An arginine juts from a helix on the target, one turn from an aspartate and beside a patch of nonpolar side chains. The target is a protein phosphatase 2C domain-containing protein from Enterobacterales, and the binder is a nanobody.

Target sequence: MSSYYHFTSQGDRNENLDRFVYLECNGFNVSFIMDGFCNNTLDMHYVDYFVDVVSRGCLMQIDINHACDFVLSVVNAHDGADGKSTLSMVIYDDEVMKYISIGDSRIYFLDNKERTKDDSVAQRLVDSGFSHESSIPRHPYRNRLLKFVSRKSEHQELSFKDRRLNNSEKVVLCTDGFWCHCNDDVIWDMDTESKVSNAFSAVISGMLVPLDNVSVALLSI

Starting nanobody: EVQLVESGGGLVQPGRSLTLSCAASGFPLGIGSVTWYRQAPGKQRELVAFIRGSVTVYADSVKGRFTISRDNAKNSIYLQMNSLRPEDTALYYCAALGGGYTGPNLEDDYWGQGTQVTVSS

Co-folded model of the target and the binder:
Amino acid sequence: MSSYYHFTSQGDRNENLDRFVYLECNGFNVSFIMDGFCNNTLDMHYVDYFVDVVSRGCLMQIDINHACDFVLSVVNAHDGADGKSTLSMVIYDDEVMKYISIGDSRIYFLDNKERTKDDSVAQRLVDSGFSHESSIPRHPYRNRLLKFVSRKSEHQELSFKDRRLNNSEKVVLCTDGFWCHCNDDVIWDMDTESKVSNAFSAVISGMLVPLDNVSVALLSI
Amino acid sequence: EVQLVESGGGLVQPGRSLTLSCAASGFPLGIGSVTWYRQAPGKQRELVAFIRGSVTVYADSVKGRFTISRDNAKNSIYLQMNSLRPEDTALYYCAALGGGYTGPNLEDDYWGQGTQVTVSS
């Protein structure tokens, strides 16, 4: 019995380009979070194209493998609107989860305290031993992404990763507006709606300005 | 005012073909998504085919038999239905989303009134 809780704030930005989706499909579920961005004001954003196409298309897929193939085909279609985004997505049934993370939105797997790594210059410096992981939120290169989704992006080697599900699992999806201002120790403990709500409120009320779009979701799988 | 008008329905024998049309006024179909739905008596409405940009998606029950296409010059969407079966009998609707965010419930902005397709011998 899957459920979710989601919290989002525009912050001090002119618009909220964060997106969260949760879908109940044919014997599987799809959930994803996106952090949209663009240098220019747009009438239509790539995130809205992606949400529309992927949400409707995934509802039509017969199983997880077809849904994953469909999502990758949309990412590689070179179609839609201008703009760019991160993508952090889970697709799961009762036995297996498949997931993908592109950019610096994150998936936290609470059961074993594992998270996705950012596709960013800052994360690469940490992986090379040049910087410590605790420095990423304030790193001058943290928002320099090495990968993102867009109408123009090329993704020759993207694939979903597999993860075995136990009988229940808690998963957190969040954008950088959230995790930059919330210690991982707090995130590892966010296994209830009230804990997620409290952490979200603390980020919103405790923030140094200017505040980015802030989004977090808890999935109970 | 946005209007979507379906046409092309009718009574046909199994194995035959029909082409449904959806003509739009007040809304350019090329900038958004368009979906064909169908609803048989006593059943829930189901998505049949969907097009946005270059992406097309079909329900498994119609793959290989139905084709959705768009003519931007006529501001129209078509559903070519081949090898029709009695279970394809339904009221067929077109619906359109105006290019923006769908929201959490995946609701389309504009709906046509429907065209009946009946497949029987």

All structures and binding effects here are inferred by computation, not observed in experiments. Residues are numbered sequentially along each chain, without an antibody scheme. Each variant is built on and compared with the reference, the best design so far.

## Variant 1

Binder Phe50, in CDR2, rests against target Val53 and Arg56, while Asp108, in CDR3, forms a salt bridge with that arginine. What does F50Y+D108G do?

Prediction: Binding is about unchanged, and the reference stays. Tyr50 keeps the ring's contacts and adds a hydrogen bond to target Asp52, while Gly108 hardly reaches Arg56. The edits may offset each other, or both may matter little.

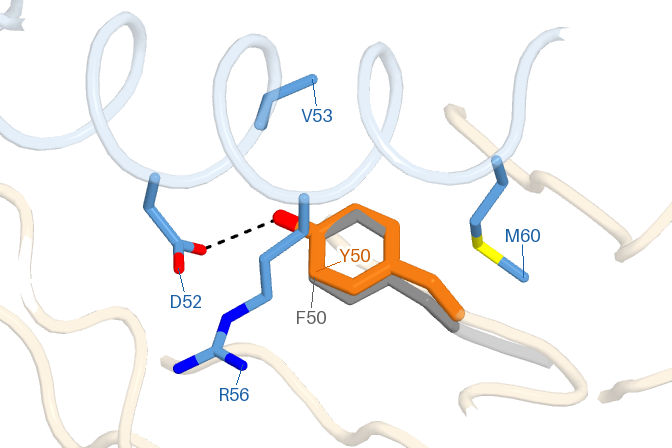
F50Y is shown with the old side chain in gray, the new one in orange, and target Asp52, Val53, Arg56 and Met60 in blue. Here and below, any dashes link polar atoms that lie close in one sampled model; only those that persist from model to model count as bonds in the text.

## Variant 2

What if F50T replaces the ring lying against target Val53 and Arg56 with threonine?

Prediction: The variant falls far behind, with no reliable pose. A small polar side chain probably cannot cover the same stretch of helix.

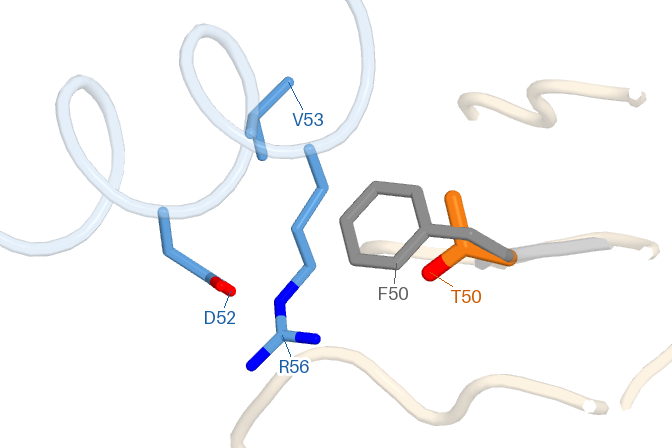
F50T is overlaid on the reference pose near target Asp52, Val53 and Arg56.

## Variant 3

Binder Arg52, in CDR2, forms a salt bridge with target Asp52 and lies against Tyr49 and Val53. Gly99, in CDR3, grazes target Met44. How does R52I+G99Y fare?

Prediction: It underperforms badly in silico, and its placement is uncertain. Losing the charge pair is a plausible cause, though the bulky tyrosine may contribute.

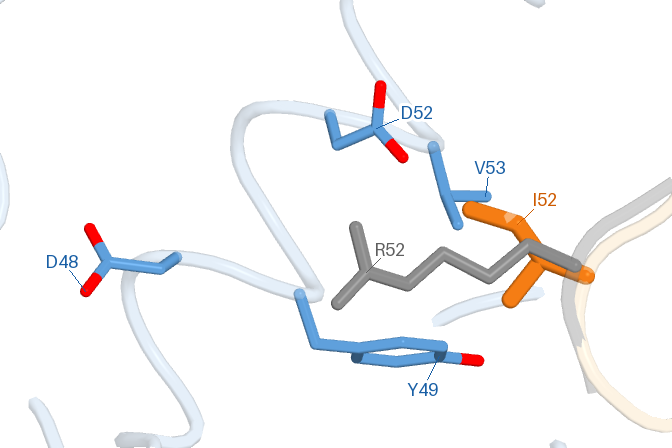
R52I is overlaid on the reference pose near target Asp48, Tyr49, Asp52 and Val53.

## Variant 4

What does R52M alone do, exchanging the partner of target Asp52 for a long, uncharged side chain?

Prediction: It is predicted to weaken binding greatly, and no dependable pose emerges. Methionine retains much of arginine's reach, so the charged tip is probably what counts.

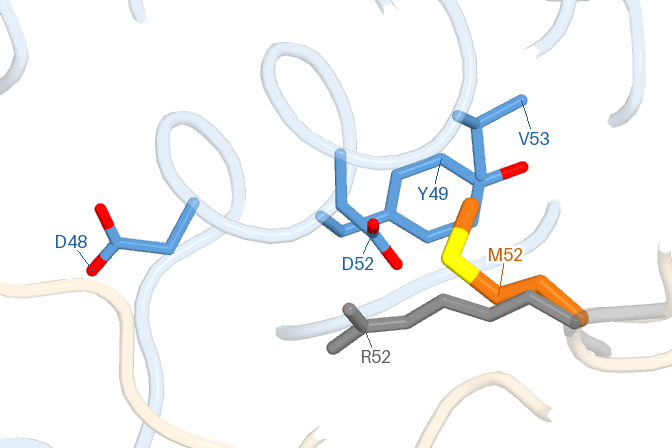
R52M is superimposed on the reference pose beside target Tyr49, Asp52 and Val53.

## Variant 5

Binder Asp108 pairs with target Arg56. What follows when D108R reverses its charge?

Prediction: The variant comes out behind. Its pose is unresolved, but repulsion between the two arginines is a reasonable inference.

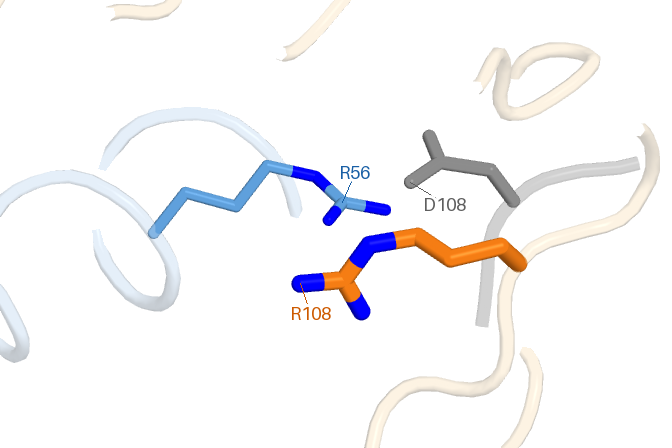
D108R is shown with target Arg56.

## Variant 6

Binder Ser33, in CDR1, hydrogen-bonds to target Asp52. What is the effect of S33Y?

Prediction: It is predicted to impair binding severely, leaving no trustworthy pose. Tyrosine carries its hydroxyl much farther out, on a ring that probably does not fit here.

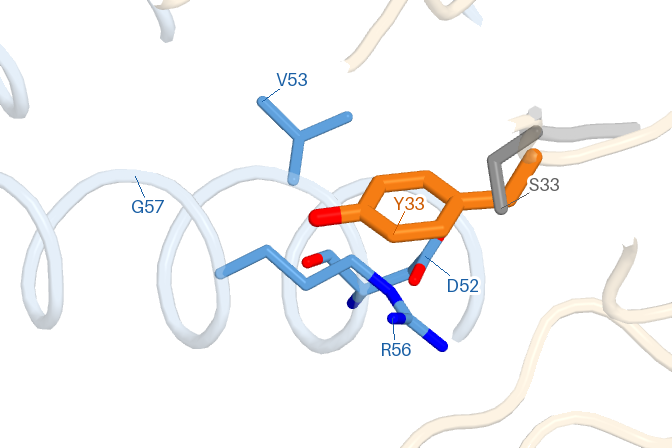
S33Y is overlaid on the reference pose near target Asp52, Val53, Arg56 and Gly57.

## Variant 7

Binder Gly98, in CDR3, has no lasting contact with the target. How does G98S compare?

Prediction: It outperforms in silico and becomes the reference. Ser98 makes no consistent contact either. Binder Phe50 gains contact with target Asp52, and binder Tyr101 loses contact with target Asp48. These shifts do not clearly explain the gain, though serine may restrain the loop.

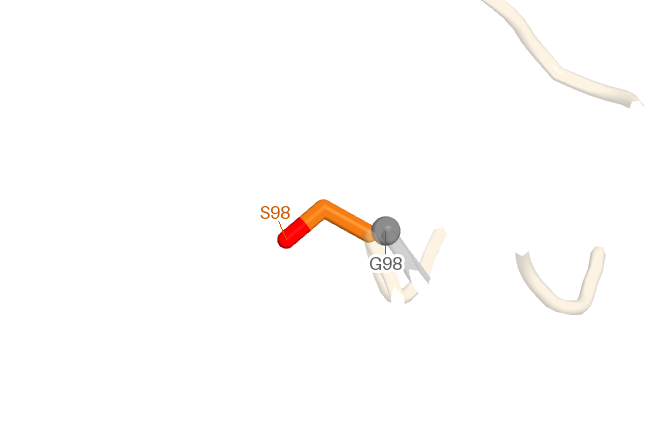
G98S is shown with no target residue near enough to draw.

## Variant 8

Binder Thr35, in CDR1, brushes target Arg56, and binder Phe50 now covers target Asp52, Val53 and Arg56. What comes of T35Q+F50I?

Prediction: The pair is predicted to weaken binding. The nanobody sits differently, with Ile50 against target Leu208 and Val209, and Gln35 just reaching target Asp12. Losing the ring may unseat it, but the edits cannot be separated.

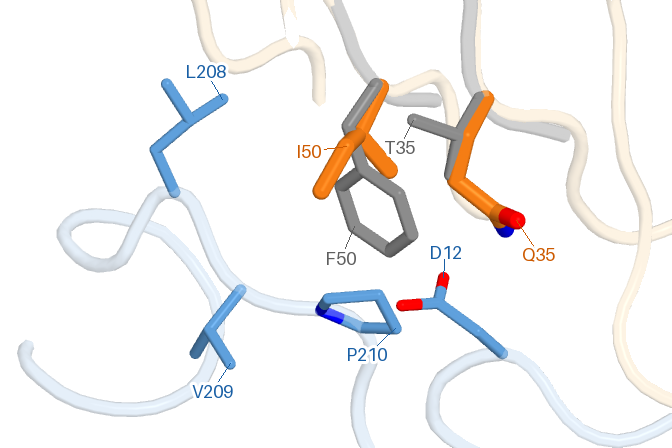
T35Q+F50I is shown near target Asp12, Leu208, Val209 and Pro210, with the old binder overlaid on the new pose.

## Variant 9

Binder Ser54, in CDR2, hydrogen-bonds to target Asp79 through backbone and side chain, while binder Asp108 pairs with target Arg56. What does S54T+D108E bring?

Prediction: It underperforms in silico, although Thr54 and Glu108 preserve those interactions. Target Arg56 trades a hydrogen bond with binder Tyr37 for bonds with binder Ser33 and Thr35. The contacts offer no clear cause.

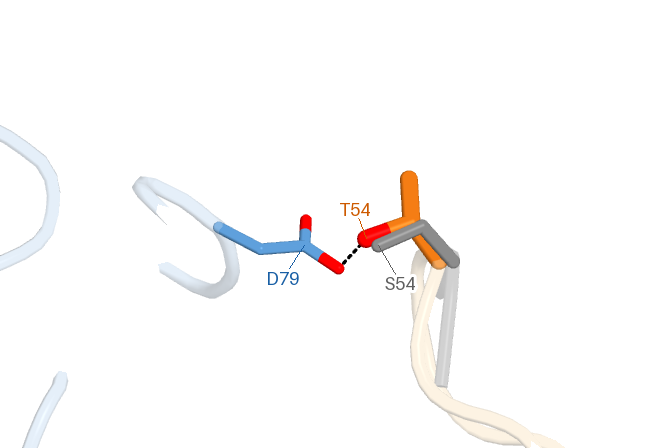
S54T is shown with target Asp79.

## Variant 10

Binder Leu106, in CDR3, leans on target Leu23 and Ser55. What happens with L106G?

Prediction: The edit is predicted to impair binding. Gly106 makes no lasting contact, and binder Leu97 comes away from target Asp52. Leucine probably both fills space and supports the loop.

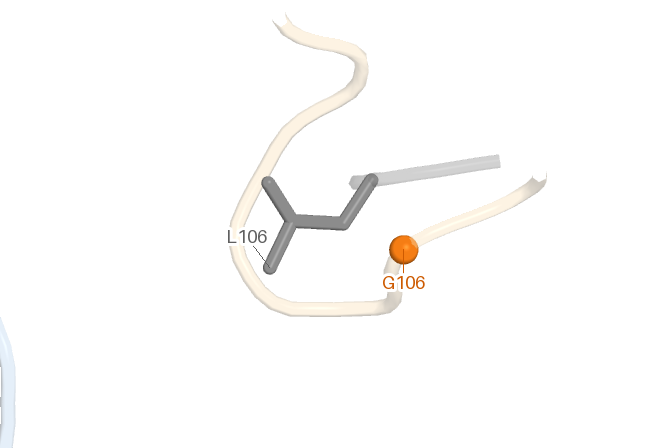
L106G is shown with the old binder overlaid on the new pose and no target residue close enough to draw.

## Variant 11

Binder Ser33 and Arg52 both engage target Asp52, by hydrogen bond and salt bridge respectively. How does S33N+R52F fare?

Prediction: It comes out far behind, without a reliable pose. Phenylalanine cannot pair with a carboxylate, which fits the earlier losses at this position, though Asn33 may add to the cost.

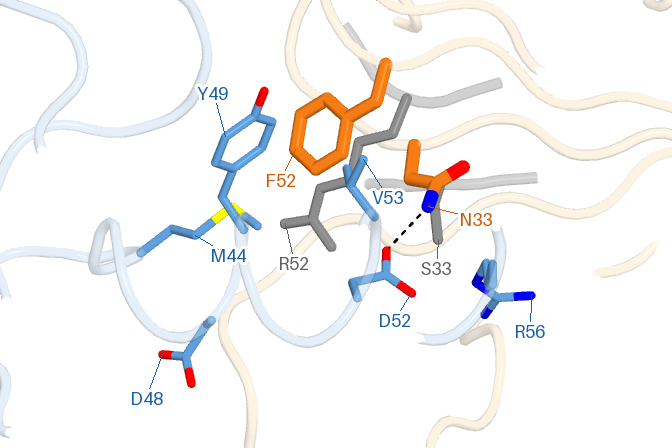
S33N+R52F is shown near target Tyr49, Asp52, Val53 and Arg56.

## Variant 12

Binder Phe50 lies across target Asp52, Val53 and Arg56, and binder Asp108 balances that arginine's charge. What does F50R+D108L do?

Prediction: It is predicted to weaken binding sharply, and no pose is convincing. Together the edits probably lose the ring's packing and bring positive charge toward Arg56.

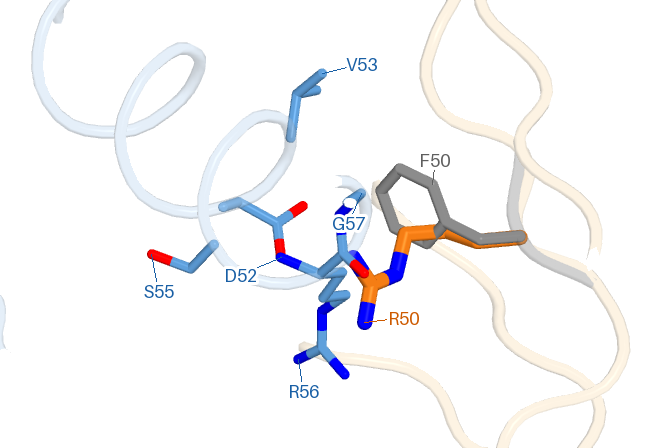
F50R is overlaid on the reference pose near target Asp52, Val53 and Arg56.

## Variant 13

Binder Val57, in CDR2, touches target Gly57, Met60 and Phe70. What if V57A shortens it?

Prediction: The variant comes out ahead and is carried forward. Ala57 touches only Phe70, while binder Phe50 shifts toward target Gly57, and binder Ser33 and Thr35 hydrogen-bond to target Arg56. The same shifts accompany a loss in variant 9, so the reason remains unclear.

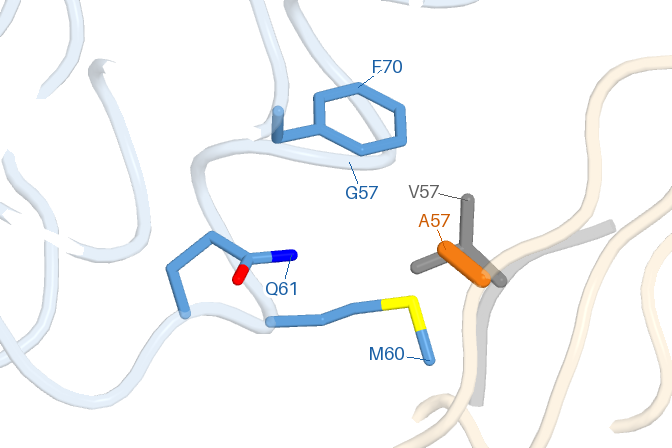
V57A is shown with target Gly57, Met60, Gln61 and Phe70.

## Variant 14

Binder Ser54 bonds to target Asp79, and binder Ala57 meets target Phe70. How does S54H+A57F compare?

Prediction: It is predicted to strengthen binding, and both edits enter the reference. His54 keeps a side-chain hydrogen bond to Asp79, and Phe57 spreads over target Val53, Arg56, Gly57 and Phe70. Binder Tyr101 also bonds to the backbone of target Phe20. Broader packing may help, but neither edit is tested alone.

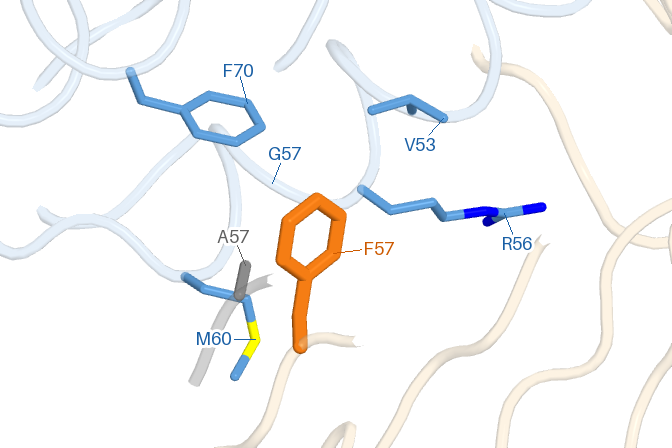
A57F is shown with target Val53, Arg56, Gly57, Met60 and Phe70.

## Variant 15

Binder Leu106 now rests on target Val51 and Asp52, with its backbone bonded to target Arg56. What is the effect of L106S?

Prediction: It underperforms heavily in silico. Ser106 holds no consistent contact and the pose shifts, parting binder Leu97 from target Asp52 and binder Tyr101 from target Arg19. As with glycine, the loop seems to miss leucine's nonpolar bulk.

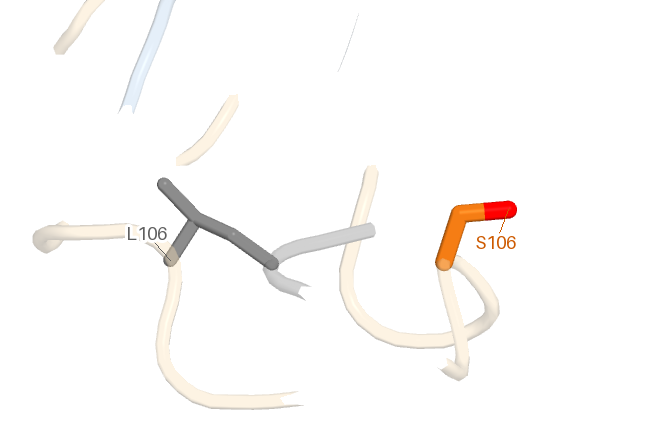
L106S is shown with the old binder superimposed on the new pose and no target residue within drawing range.

## Variant 16

Binder Phe57 covers target Val53, Arg56, Gly57 and Phe70, and binder Asp108 still pairs with target Arg56. What comes of F57V+D108N?

Prediction: The pair is predicted to improve binding and becomes the reference. The restored valine touches target Gly57, Met60 and Phe70, while Asn108 only skims Arg56. Binder His54 gains a backbone bond to target Asp79, and binder Val55 and Asp60 meet target Phe70 and Ile62 respectively. The salt bridge appears dispensable here, and CDR2 may sit better, though neither edit can take sole credit.

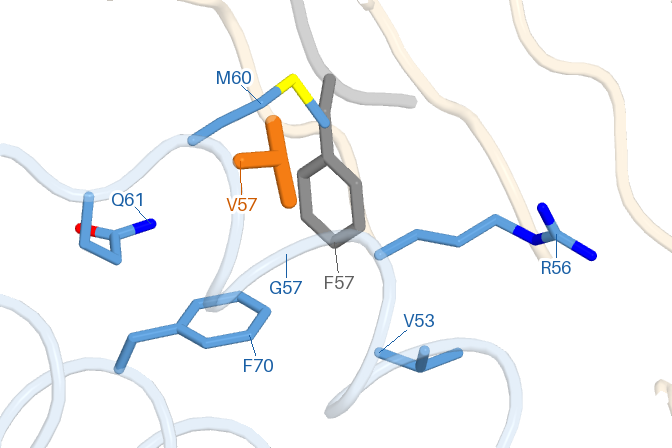
F57V is shown with target Gly57, Met60 and Phe70.

## Which design leads overall?

Variant 16 comes out far ahead of the start in the prediction, with a confidently modelled interface. It carries S54H+G98S+D108N.

Final nanobody: EVQLVESGGGLVQPGRSLTLSCAASGFPLGIGSVTWYRQAPGKQRELVAFIRGHVTVYADSVKGRFTISRDNAKNSIYLQMNSLRPEDTALYYCAALSGGYTGPNLENDYWGQGTQVTVSS

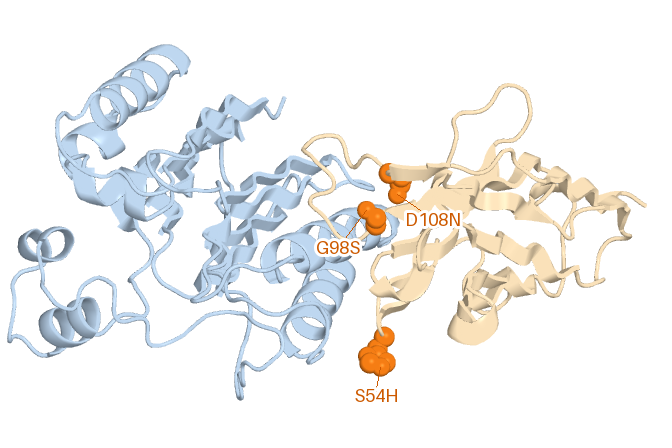
The final complex shows the target in pale blue, the binder in pale orange, and side chains that differ from the start as orange spheres.

## What does this target want from a binder?

The predictions favor a binder built around target Asp52 and Arg56. The aspartate is best served by the positive charge of binder Arg52 and the small hydroxyl side chain of binder Ser33. The helix beside it suits an aromatic ring at binder position 50 and leucine's bulk at 106. In the final model, target Arg56 takes hydrogen bonds with binder Tyr37, Thr102 and the CDR3 backbone, so binder position 108 can be a neutral asparagine.

Elsewhere on the binder, the predictions favor serine over glycine at 98. They accept histidine at 54 as a partner for target Asp79, and nonpolar residues of several sizes at 57 against target Phe70. They argue against removing the charge at 52 or the ring at 50, enlarging 33, shrinking 106, or placing a positive charge next to target Arg56.